The target is a nucleotide kinase from Elizabethkingia.

Target sequence: MKKHLLIHGDLRSGKSLLIKNLLNNRTVFKIYCKDPFILSTNFLWSYGAEEKQVLHFEDVNKSIDPREFILYTGFIPVDTQGHKIFTINPRLIIEYSNEIEIPNEHSFIRMFHVVNTNTISYREIISLIHKWNEYTWNK

Starting minibinder sequence: SISPAVLFLAGGAIPQPGQYDDEEFEFYLSVIVDRLVKVATDEEIEQFAEILKKAGLLKEFIKVVEKKLKENPGSEGIKKILEIVKEVNQ

In silico complex, binder last:
């Protein structure tokens, strides 16, 4: 299973329940994601993200290009109170509000495990949760 | 003060050793070009280019910008980026 998840599908397709199970027992920093303006400014205020295992981009608008999330992969500097800069290397959960068209670039496909909640089966959900919990969480 | 776009690119998105292979890094730089076209001022592009020059990455970035311009030769945004980064590279 790849490190980062992109979850998309229609309202009432089970996205919220799936994500609740994925976030259980995890330290999570939630990012309410809108337009590119929000993405560029949200990075600068990542106070409190230094100890989080997951960055959850919640309710991403379908107009946001999923390829842009490569810019949040890897080591991210976090500005905290007191002028200290930490780096974090979290897993991303990117939650789109709707079903979207998925990029087919090789580099995107390698980084993101894509889940379409309109089509995912119960067996696949159980497998996904199991694989997610097996991930070795690095500091 | 440093603009949000420059801080984002300088602080959060710059790869660490072993983070990306060559293909992934090219893709990463390609996404940065698209973002600069979308949101950056000329001053922000110049500041970003200076950061890349200090890191020894400016010439590699110029190759990515040139490739993207070939793919979209009518892009005024990409042309502007190329002009600025070449000037900084001198």
């Amino acid at each position: 299973m790849k490190k980062h998840l992109l979850i998309h599908g229609d309202l009432r397709s089970g996205k919220s329940l799936l994500i609740k199970n994925l976030l259980n027992n995890r330290t999570v920093f939630k990012i309410y994601c809108k337009d590119p303006f929000i993405l560029s400014t949200n990075f600068l205020w990542s106070y409190g993200a230094e100890e989080k295992q997951v960055l959850h981009f919640e309710d991403v608008n379908k107009s946001i290009d999923p390829r842009e999330f490569i810019l949040y992969t890897g080591f991210i500097p976090v500005d905290t109170q007191g002028h200290k800069i930490f780096t974090i290397n979290p897993r991303l959960i990117i939650e789109y509000s709707n079903e979207i068209e998925i990029p087919n670039e090789h580099s995107f496909i390698r980084m993101f495990h894509v889940v379409n909640t309109n089509t995912i089966s119960y067996r696949e959900i159980i497998s996904l949760i199991h694989k997610w919990n097996e991930y070795t969480w690095n500091k | 003060s440093i603009s949000p776009a420059v801080l984002f690119l300088a602080g959060g998105a710059i790869p660490q050793p072993g983070q990306y292979d060559d293909e992934e890094f090219e893709f990463y730089l390609s996404v940065i070009v698209d973002r600069l076209v979308k949101v950056a001022t000329d001053e922000e592009i110049e500041q970003f280019a200076e950061i890349l020059k200090k890191a020894g990455l400016l010439k590699e970035f110029i190759k990515v910008v040139e490739k993207k311009l070939k793919e979209n030769p009518g892009s005024e945004g990409i042309k502007k980026i190329l002009e600025i980064v070449k000037e900084v590279n001198q």

All the structures and binding effects described here are predicted by computation, and none has been measured.

Step 1 makes the mutation A5K in the starting design, our initial template. Ala5, in the binder's first helix, has no lasting contact with the target. Affinity is expected to stay about the same, so the template stands. The binder shifts on the target, but Lys5 finds no steady partner either, which probably explains why the added charge matters little.

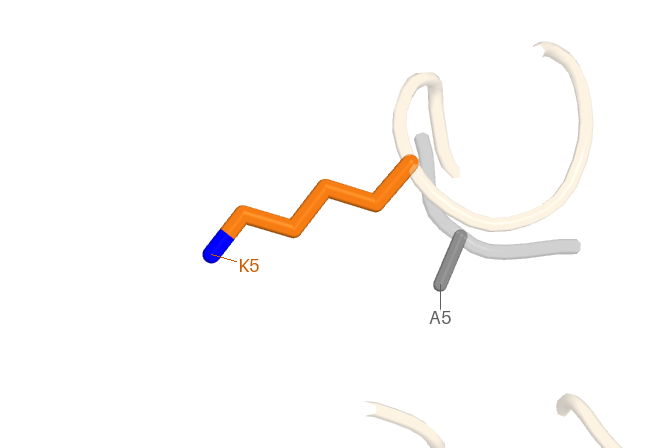
Close-up of A5K, with no target residue near enough to draw; in all close-ups the old side chain is gray, the new one orange and target residues blue. Here and below, any dashes link polar atoms that lie close in one sampled model; the text counts only contacts that most of the models share.

Step 2 combines A13G and Q19E in the first helix. Ala13 grazes the target's Leu71, while Gln19 packs against target Gly74 and hydrogen-bonds to the backbone of Thr73. The pair is expected to reduce affinity and is dropped. The variant cannot be placed reliably on the target. Glycine may loosen the helix, and glutamate cannot donate a hydrogen bond as glutamine does, but either mutation could be responsible.

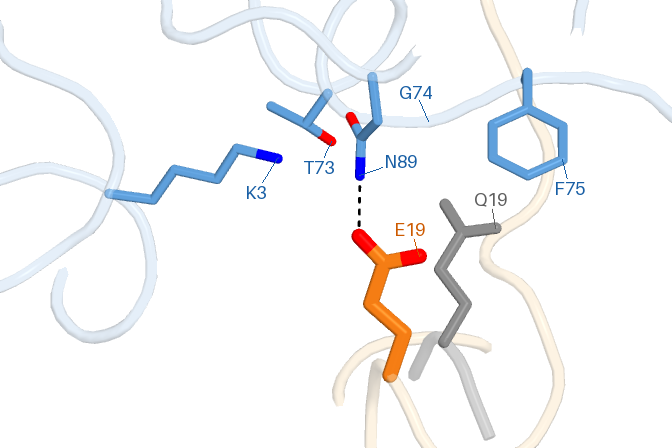
Q19E with the target's Thr73, Gly74 and Phe75 among the residues drawn.

Step 3 brings together G12P, E23N and R35M. Gly12 lies lightly against the target's Leu71 and Phe75 to Pro77. In the second helix, Glu23 packs on target His106, and Arg35 forms a salt bridge with target Glu68 and leans on Leu71. Lower affinity is expected, and the template stays. No trustworthy binding arrangement emerges. Proline inside a helix and the loss of a charge pair are both plausible causes.

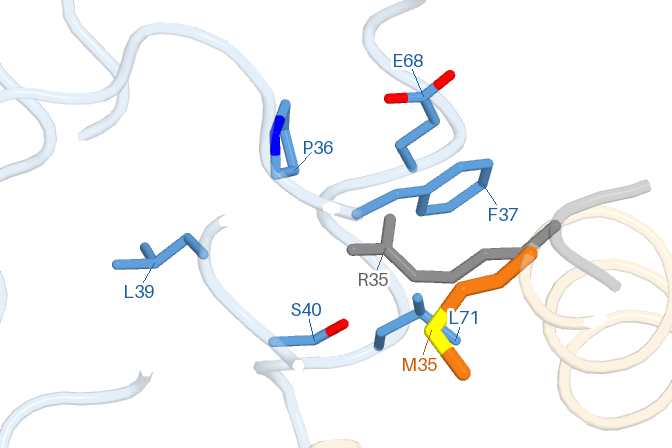
R35M with target residues including Phe37, Glu68 and Leu71.

Step 4 pairs G12F with F27E. Gly12 makes only the light contacts just described, whereas Phe27, in the second helix, packs against the target's Arg67, Ile70, Glu105, Ser107 and Phe108. Little change in affinity is expected, and neither mutation is kept. The binder repositions: Phe12 meets target Leu71, Glu27 hydrogen-bonds to target Ser107 and the backbone of His106 and Ser107, and binder Asp21 loses its salt bridge to target Arg110. Gains and losses may roughly cancel.

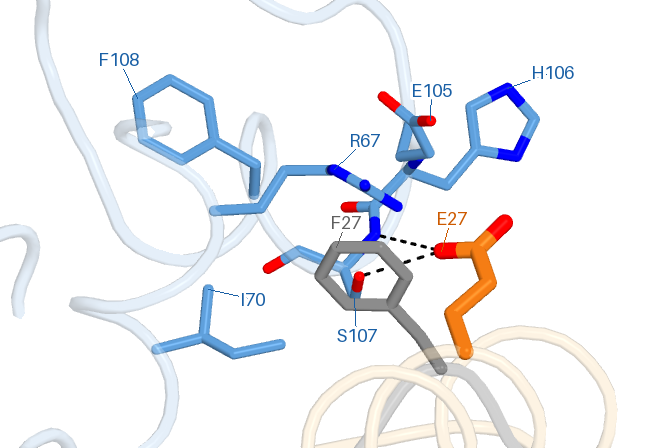
F27E with the target's Arg67, Ile70 and Glu105 to Phe108.

Step 5 tests Y20L in the loop between the first two helices. Tyr20 hydrogen-bonds to the target's Thr73 and packs on Met111. Affinity is expected to be essentially unchanged, and the template is retained. Leu20 only brushes Met111, while binder Phe8 and Gln19 pick up target Ile76 and Phe75. The tyrosine's contacts seem dispensable.

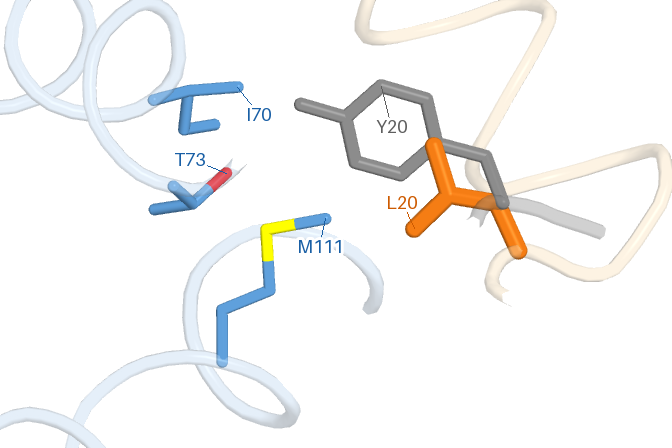
Y20L beside the target's Ile70, Thr73 and Met111.

Step 6 is Y28F, in the second helix, where Tyr28 rests on the target's Leu71. This mutation is expected to enhance affinity, and the variant becomes the template. Phe28 packs on both Ile70 and Leu71, and binder Phe8 and Leu9 gain contacts with target Ile76 and Leu71. Only a hydroxyl has been removed. Burying a polar group is costly unless it is well paired, so a plain ring probably suits this hydrophobic patch better.

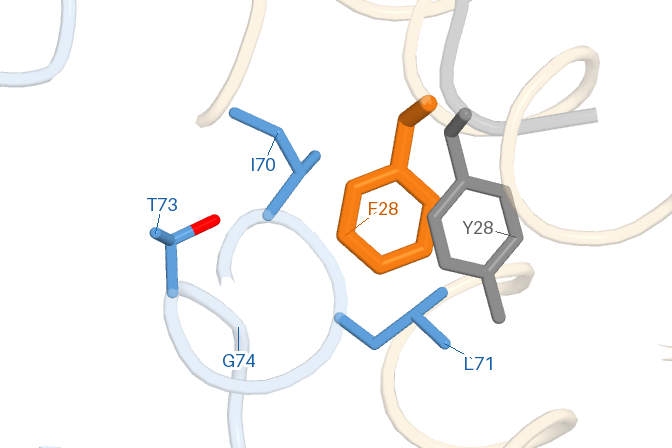
Y28F with the target's Ile70, Leu71, Thr73 and Gly74.

Step 7 joins Y20F and E24V. In the template, Tyr20 packs on target Met111, and Glu24, in the second helix, touches Met111 and forms a salt bridge with Arg110. The result is an expected reduction in affinity, so both are discarded. Phe20 keeps Met111, but Val24 reaches only target Ser107 and the binder shifts. Since position 20 tolerates leucine, the lost salt bridge is the likelier cause, though it is not tested alone.

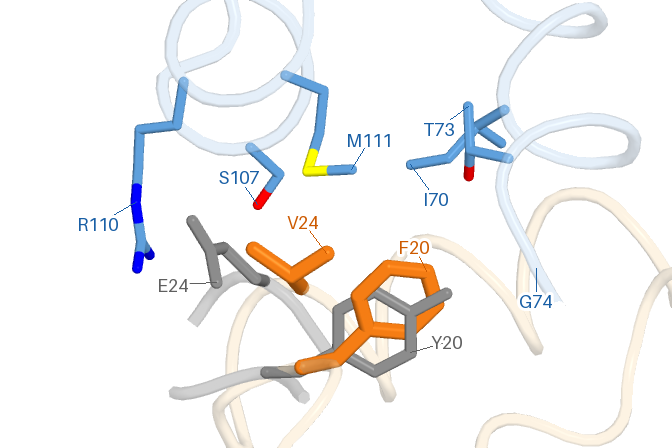
E24V and Y20F with target residues including Ser107, Arg110 and Met111.

Step 8 changes the loop with D21F. Asp21 also forms a salt bridge with the target's Arg110. Affinity is expected to fall sharply, and aspartate stays. The prediction settles on no dependable complex. Losing the charge pair may contribute, but step 4 loses it too with little net effect, so a bulky hydrophobic ring may also be a poor fit for this loop.

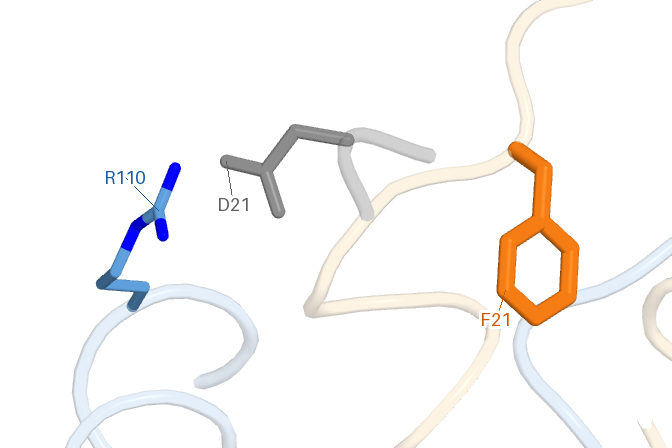
D21F overlaid on the template's pose, with the target's Arg110.

Step 9 returns to Tyr20, which packs on target Met111, with Y20E. A large reduction in affinity is expected, and the mutation is rejected. The binder's position becomes too uncertain to read contacts from. Leucine is tolerated here, which points to the new charge more than the missing ring. A carboxylate may sit badly beside methionine, or repel the binder's own nearby acidic residues.

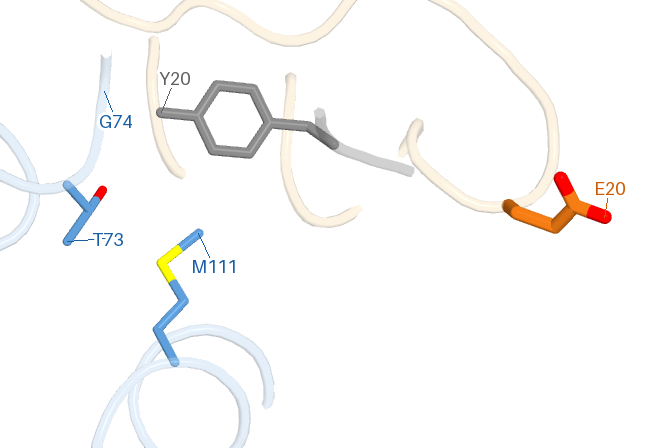
Y20E overlaid on the template's pose, with the target's Thr73, Gly74 and Met111.

Step 10 introduces G11Q and P15L in the first helix. Gly11 just reaches the target's Phe75, and Pro15 has no steady partner. Together they are expected to enhance affinity, and both enter the template. Gln11 packs on target Pro77, and Leu15 on Phe75, Pro77 and Thr87. Binder Gln16 now hydrogen-bonds to the backbone of Phe75. The larger side chains appear to cover unused surface on the target's strands, and replacing glycine and proline may also steady the helix. Their separate contributions are unknown.

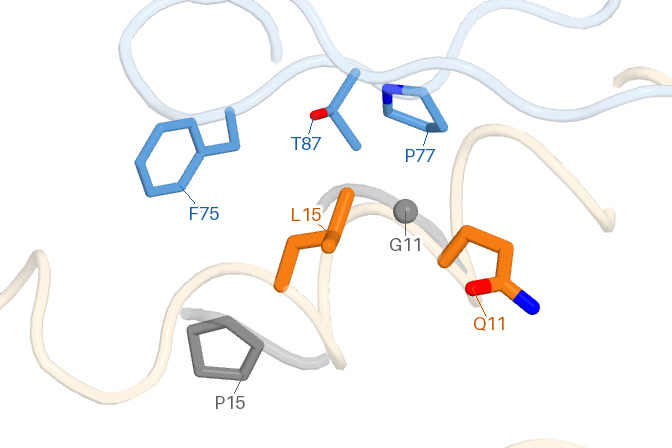
P15L and G11Q with the target's Phe75, Pro77 and Thr87, the unmutated binder overlaid on the variant's pose.

Step 11 makes three hydrophobic exchanges, L7F, L9I and F28L. Leu7 packs on the target's Ile85, Leu9 skims Leu71, and Phe28 covers Ile70 and Leu71. The set is expected to reduce affinity and is not adopted. Leu28 keeps the same partners and Ile9 packs on Leu71, but Phe7 only grazes target Pro77, and binder Leu15 loses Phe75 and Pro77. The first helix seems to sit less well, although no single mutation can be blamed.

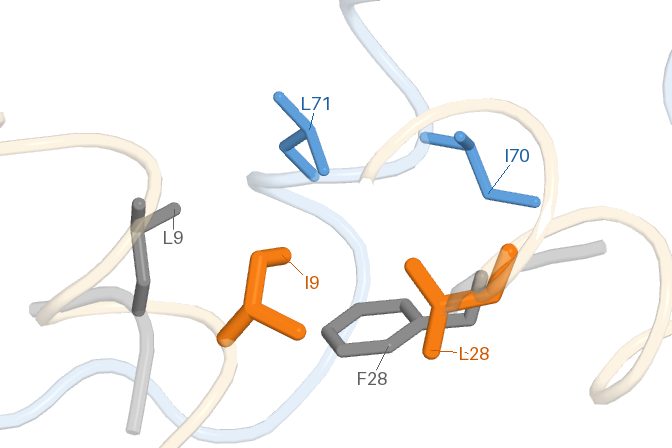
F28L and L9I with the target's Ile70 and Leu71.

Step 12 is Q16L, in the first helix. Gln16 packs on target Gly74 and hydrogen-bonds to the backbone of Phe75. Weaker affinity is expected, so glutamine remains. Leu16 makes no lasting contact. Exposed backbone offers polar groups that an amide can pair with and leucine cannot, which likely accounts for the loss.

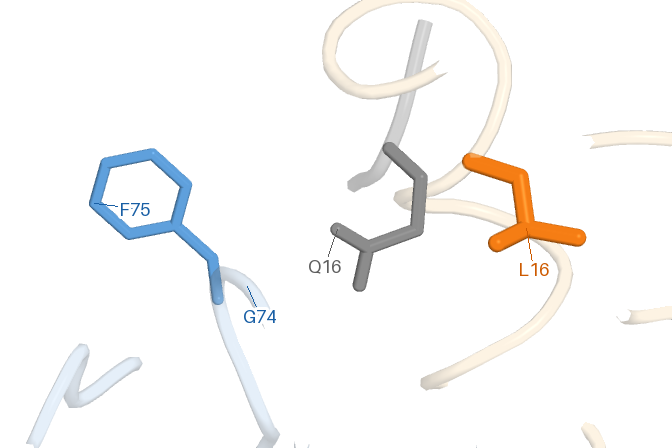
Q16L beside the target's Gly74 and Phe75.

Step 13 combines P4G with F27E. Pro4, early in the first helix, lightly touches target Asn42, and Phe27 occupies its site among target Arg67, Ile70, Glu105, Ser107 and Phe108. This combination is expected to reduce affinity greatly, and the template is unchanged. Gly4 has no steady contact. Glu27 pairs with Arg67 but lies near the like charge of Glu105 and gives up Ile70 and Phe108. The binder shifts, and its Phe8, Gln11 and Leu15 each lose packing. F27E is tolerated in step 4, so its cost may depend on the template and the accompanying mutation.

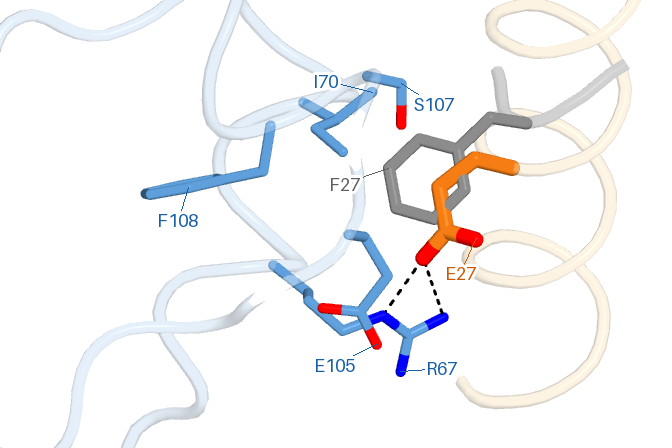
F27E among the target's Arg67, Ile70, Glu105, Ser107 and Phe108.

Step 14 applies Y20A, V37L and V39S. Tyr20 here hydrogen-bonds to target Thr73 and the backbone of Gly74, and packs on Met111. Binder Val37, in the second helix, has no steady partner, while Val39, in the following loop, touches the target's Phe37. An enhancement in affinity is expected, and all three are carried forward. None of the new side chains holds a contact. Instead, binder Gln11 gains target Ile85, Leu15 gains Ile76, and Gln19 takes over from Gln16 in bonding to the Phe75 backbone. The benefit seems indirect, perhaps from a better-seated first helix, and cannot be assigned to one mutation.

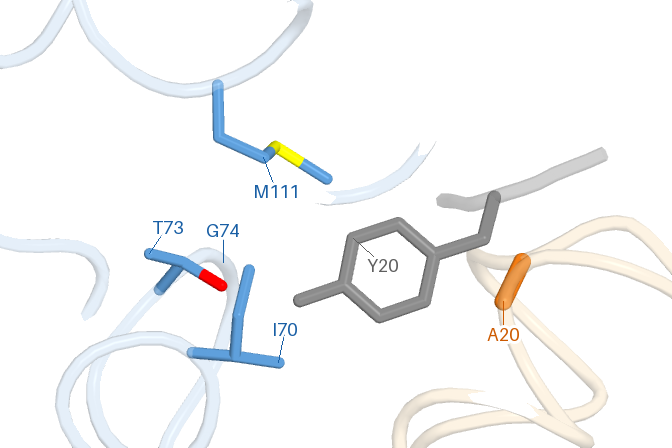
Y20A with the target's Ile70, Thr73, Gly74 and Met111.

Step 15 shortens an acidic side chain with E23D. Glu23 now only skirts the target's His106 and Ser107. No appreciable change in affinity is expected, and the template keeps glutamate. Asp23 still brushes Ser107. The charge is preserved and the position is peripheral, so length probably matters little.

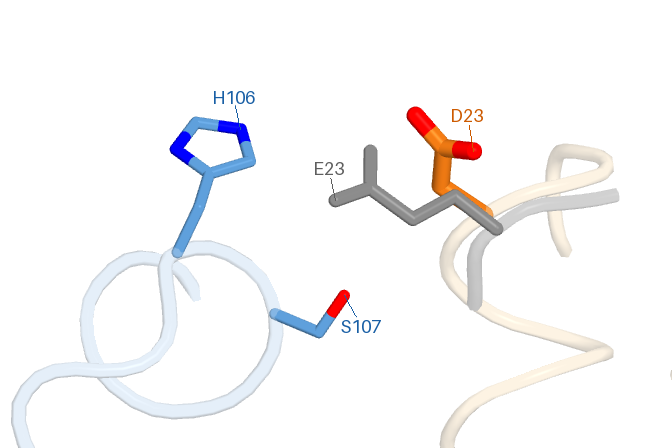
E23D beside the target's His106 and Ser107.

Step 16 replaces two rings with F8H and F27L. Phe8, in the first helix, packs on the target's Leu44, Leu71, Tyr72 and Pro77, and Phe27 spans its site from target Arg67 to Phe108. Affinity is expected to drop steeply, and both phenylalanines stay. His8 retains only Pro77, while Leu27 keeps Ile70, Ser107 and Phe108 but loses Arg67 and Glu105. Histidine is probably too polar for its site and leucine may be too small, though the two effects cannot be separated.

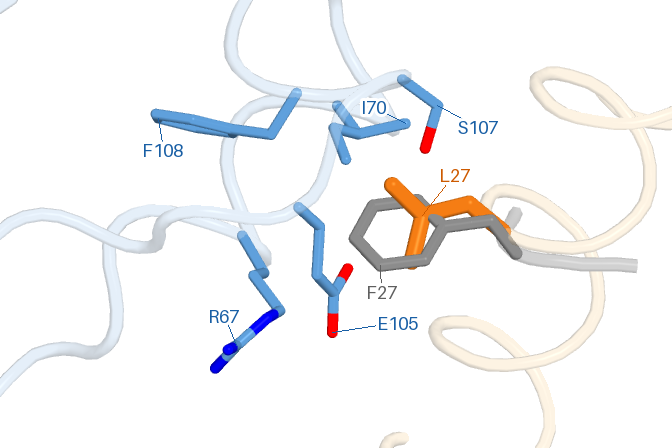
F27L with the target's Arg67, Ile70, Glu105, Ser107 and Phe108.

Step 17 pairs Q19V with E23T. Gln19 packs on target Gly74 and Phe75 and hydrogen-bonds to the Phe75 backbone, while Glu23 grazes target His106 and Ser107. The mutations are expected to reduce affinity and are set aside. Val19 keeps only its packing on Phe75, Thr23 brushes Ser107, and binder Gln11 loses target Ile85. The missing hydrogen bond is a likely cause, but both new residues are also beta-branched, which helices tend to disfavor.

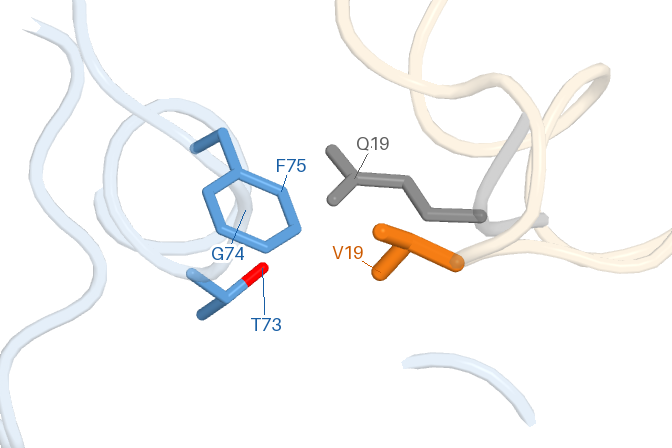
Q19V with the target's Thr73, Gly74 and Phe75.

The best design overall is the template from step 14, carrying G11Q, P15L, Y20A, Y28F, V37L and V39S. Its interface is confidently modelled, and its affinity is expected to be far higher than that of the starting design.

Final sequence: SISPAVLFLAQGAILQPGQADDEEFEFFLSVIVDRLLKSATDEEIEQFAEILKKAGLLKEFIKVVEKKLKENPGSEGIKKILEIVKEVNQ

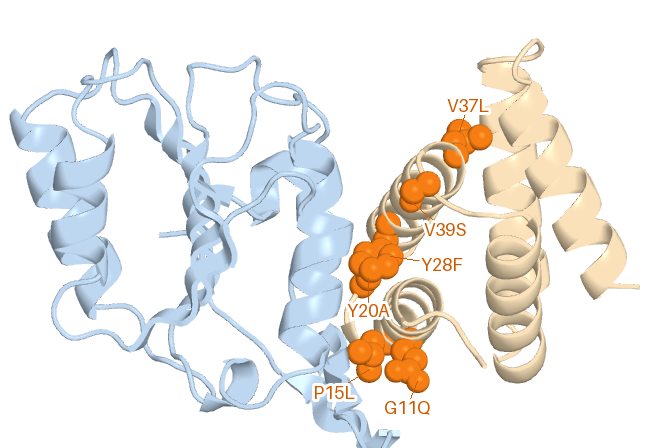
The whole final complex, with the target pale blue, the binder pale orange and side chains that differ from the start as orange spheres.

For this target, the predictions favor a hydrophobic center around its Ile70 and Leu71. The binder covers this with phenylalanines at 8, 27 and 28, supported by Val31, and position 28 prefers a ring without a hydroxyl. Along the target's Phe75 to Pro77, Ile85 and Thr87, they favor Gln11 and Leu15 together over glycine and proline. Glutamine suits binder positions 16 and 19, where an amide can reach the target's backbone at Phe75.

At the edges, the favored design matches charges: binder Asp21 and Glu24 pair with target Arg110, and binder Arg35 pairs with target Asp35 and Glu68. Binder position 20 can be a small neutral residue, position 23 accepts either acid, and position 5 tolerates lysine.

The clearest things to avoid, each tested alone, are glutamate at 20, phenylalanine at 21 and leucine at 16. With less certainty, because the mutations come in groups, the predictions also discourage replacing the central rings with smaller or polar side chains, removing Gln19 or the charges at 24 and 35, and adding glycine or proline to the first helix.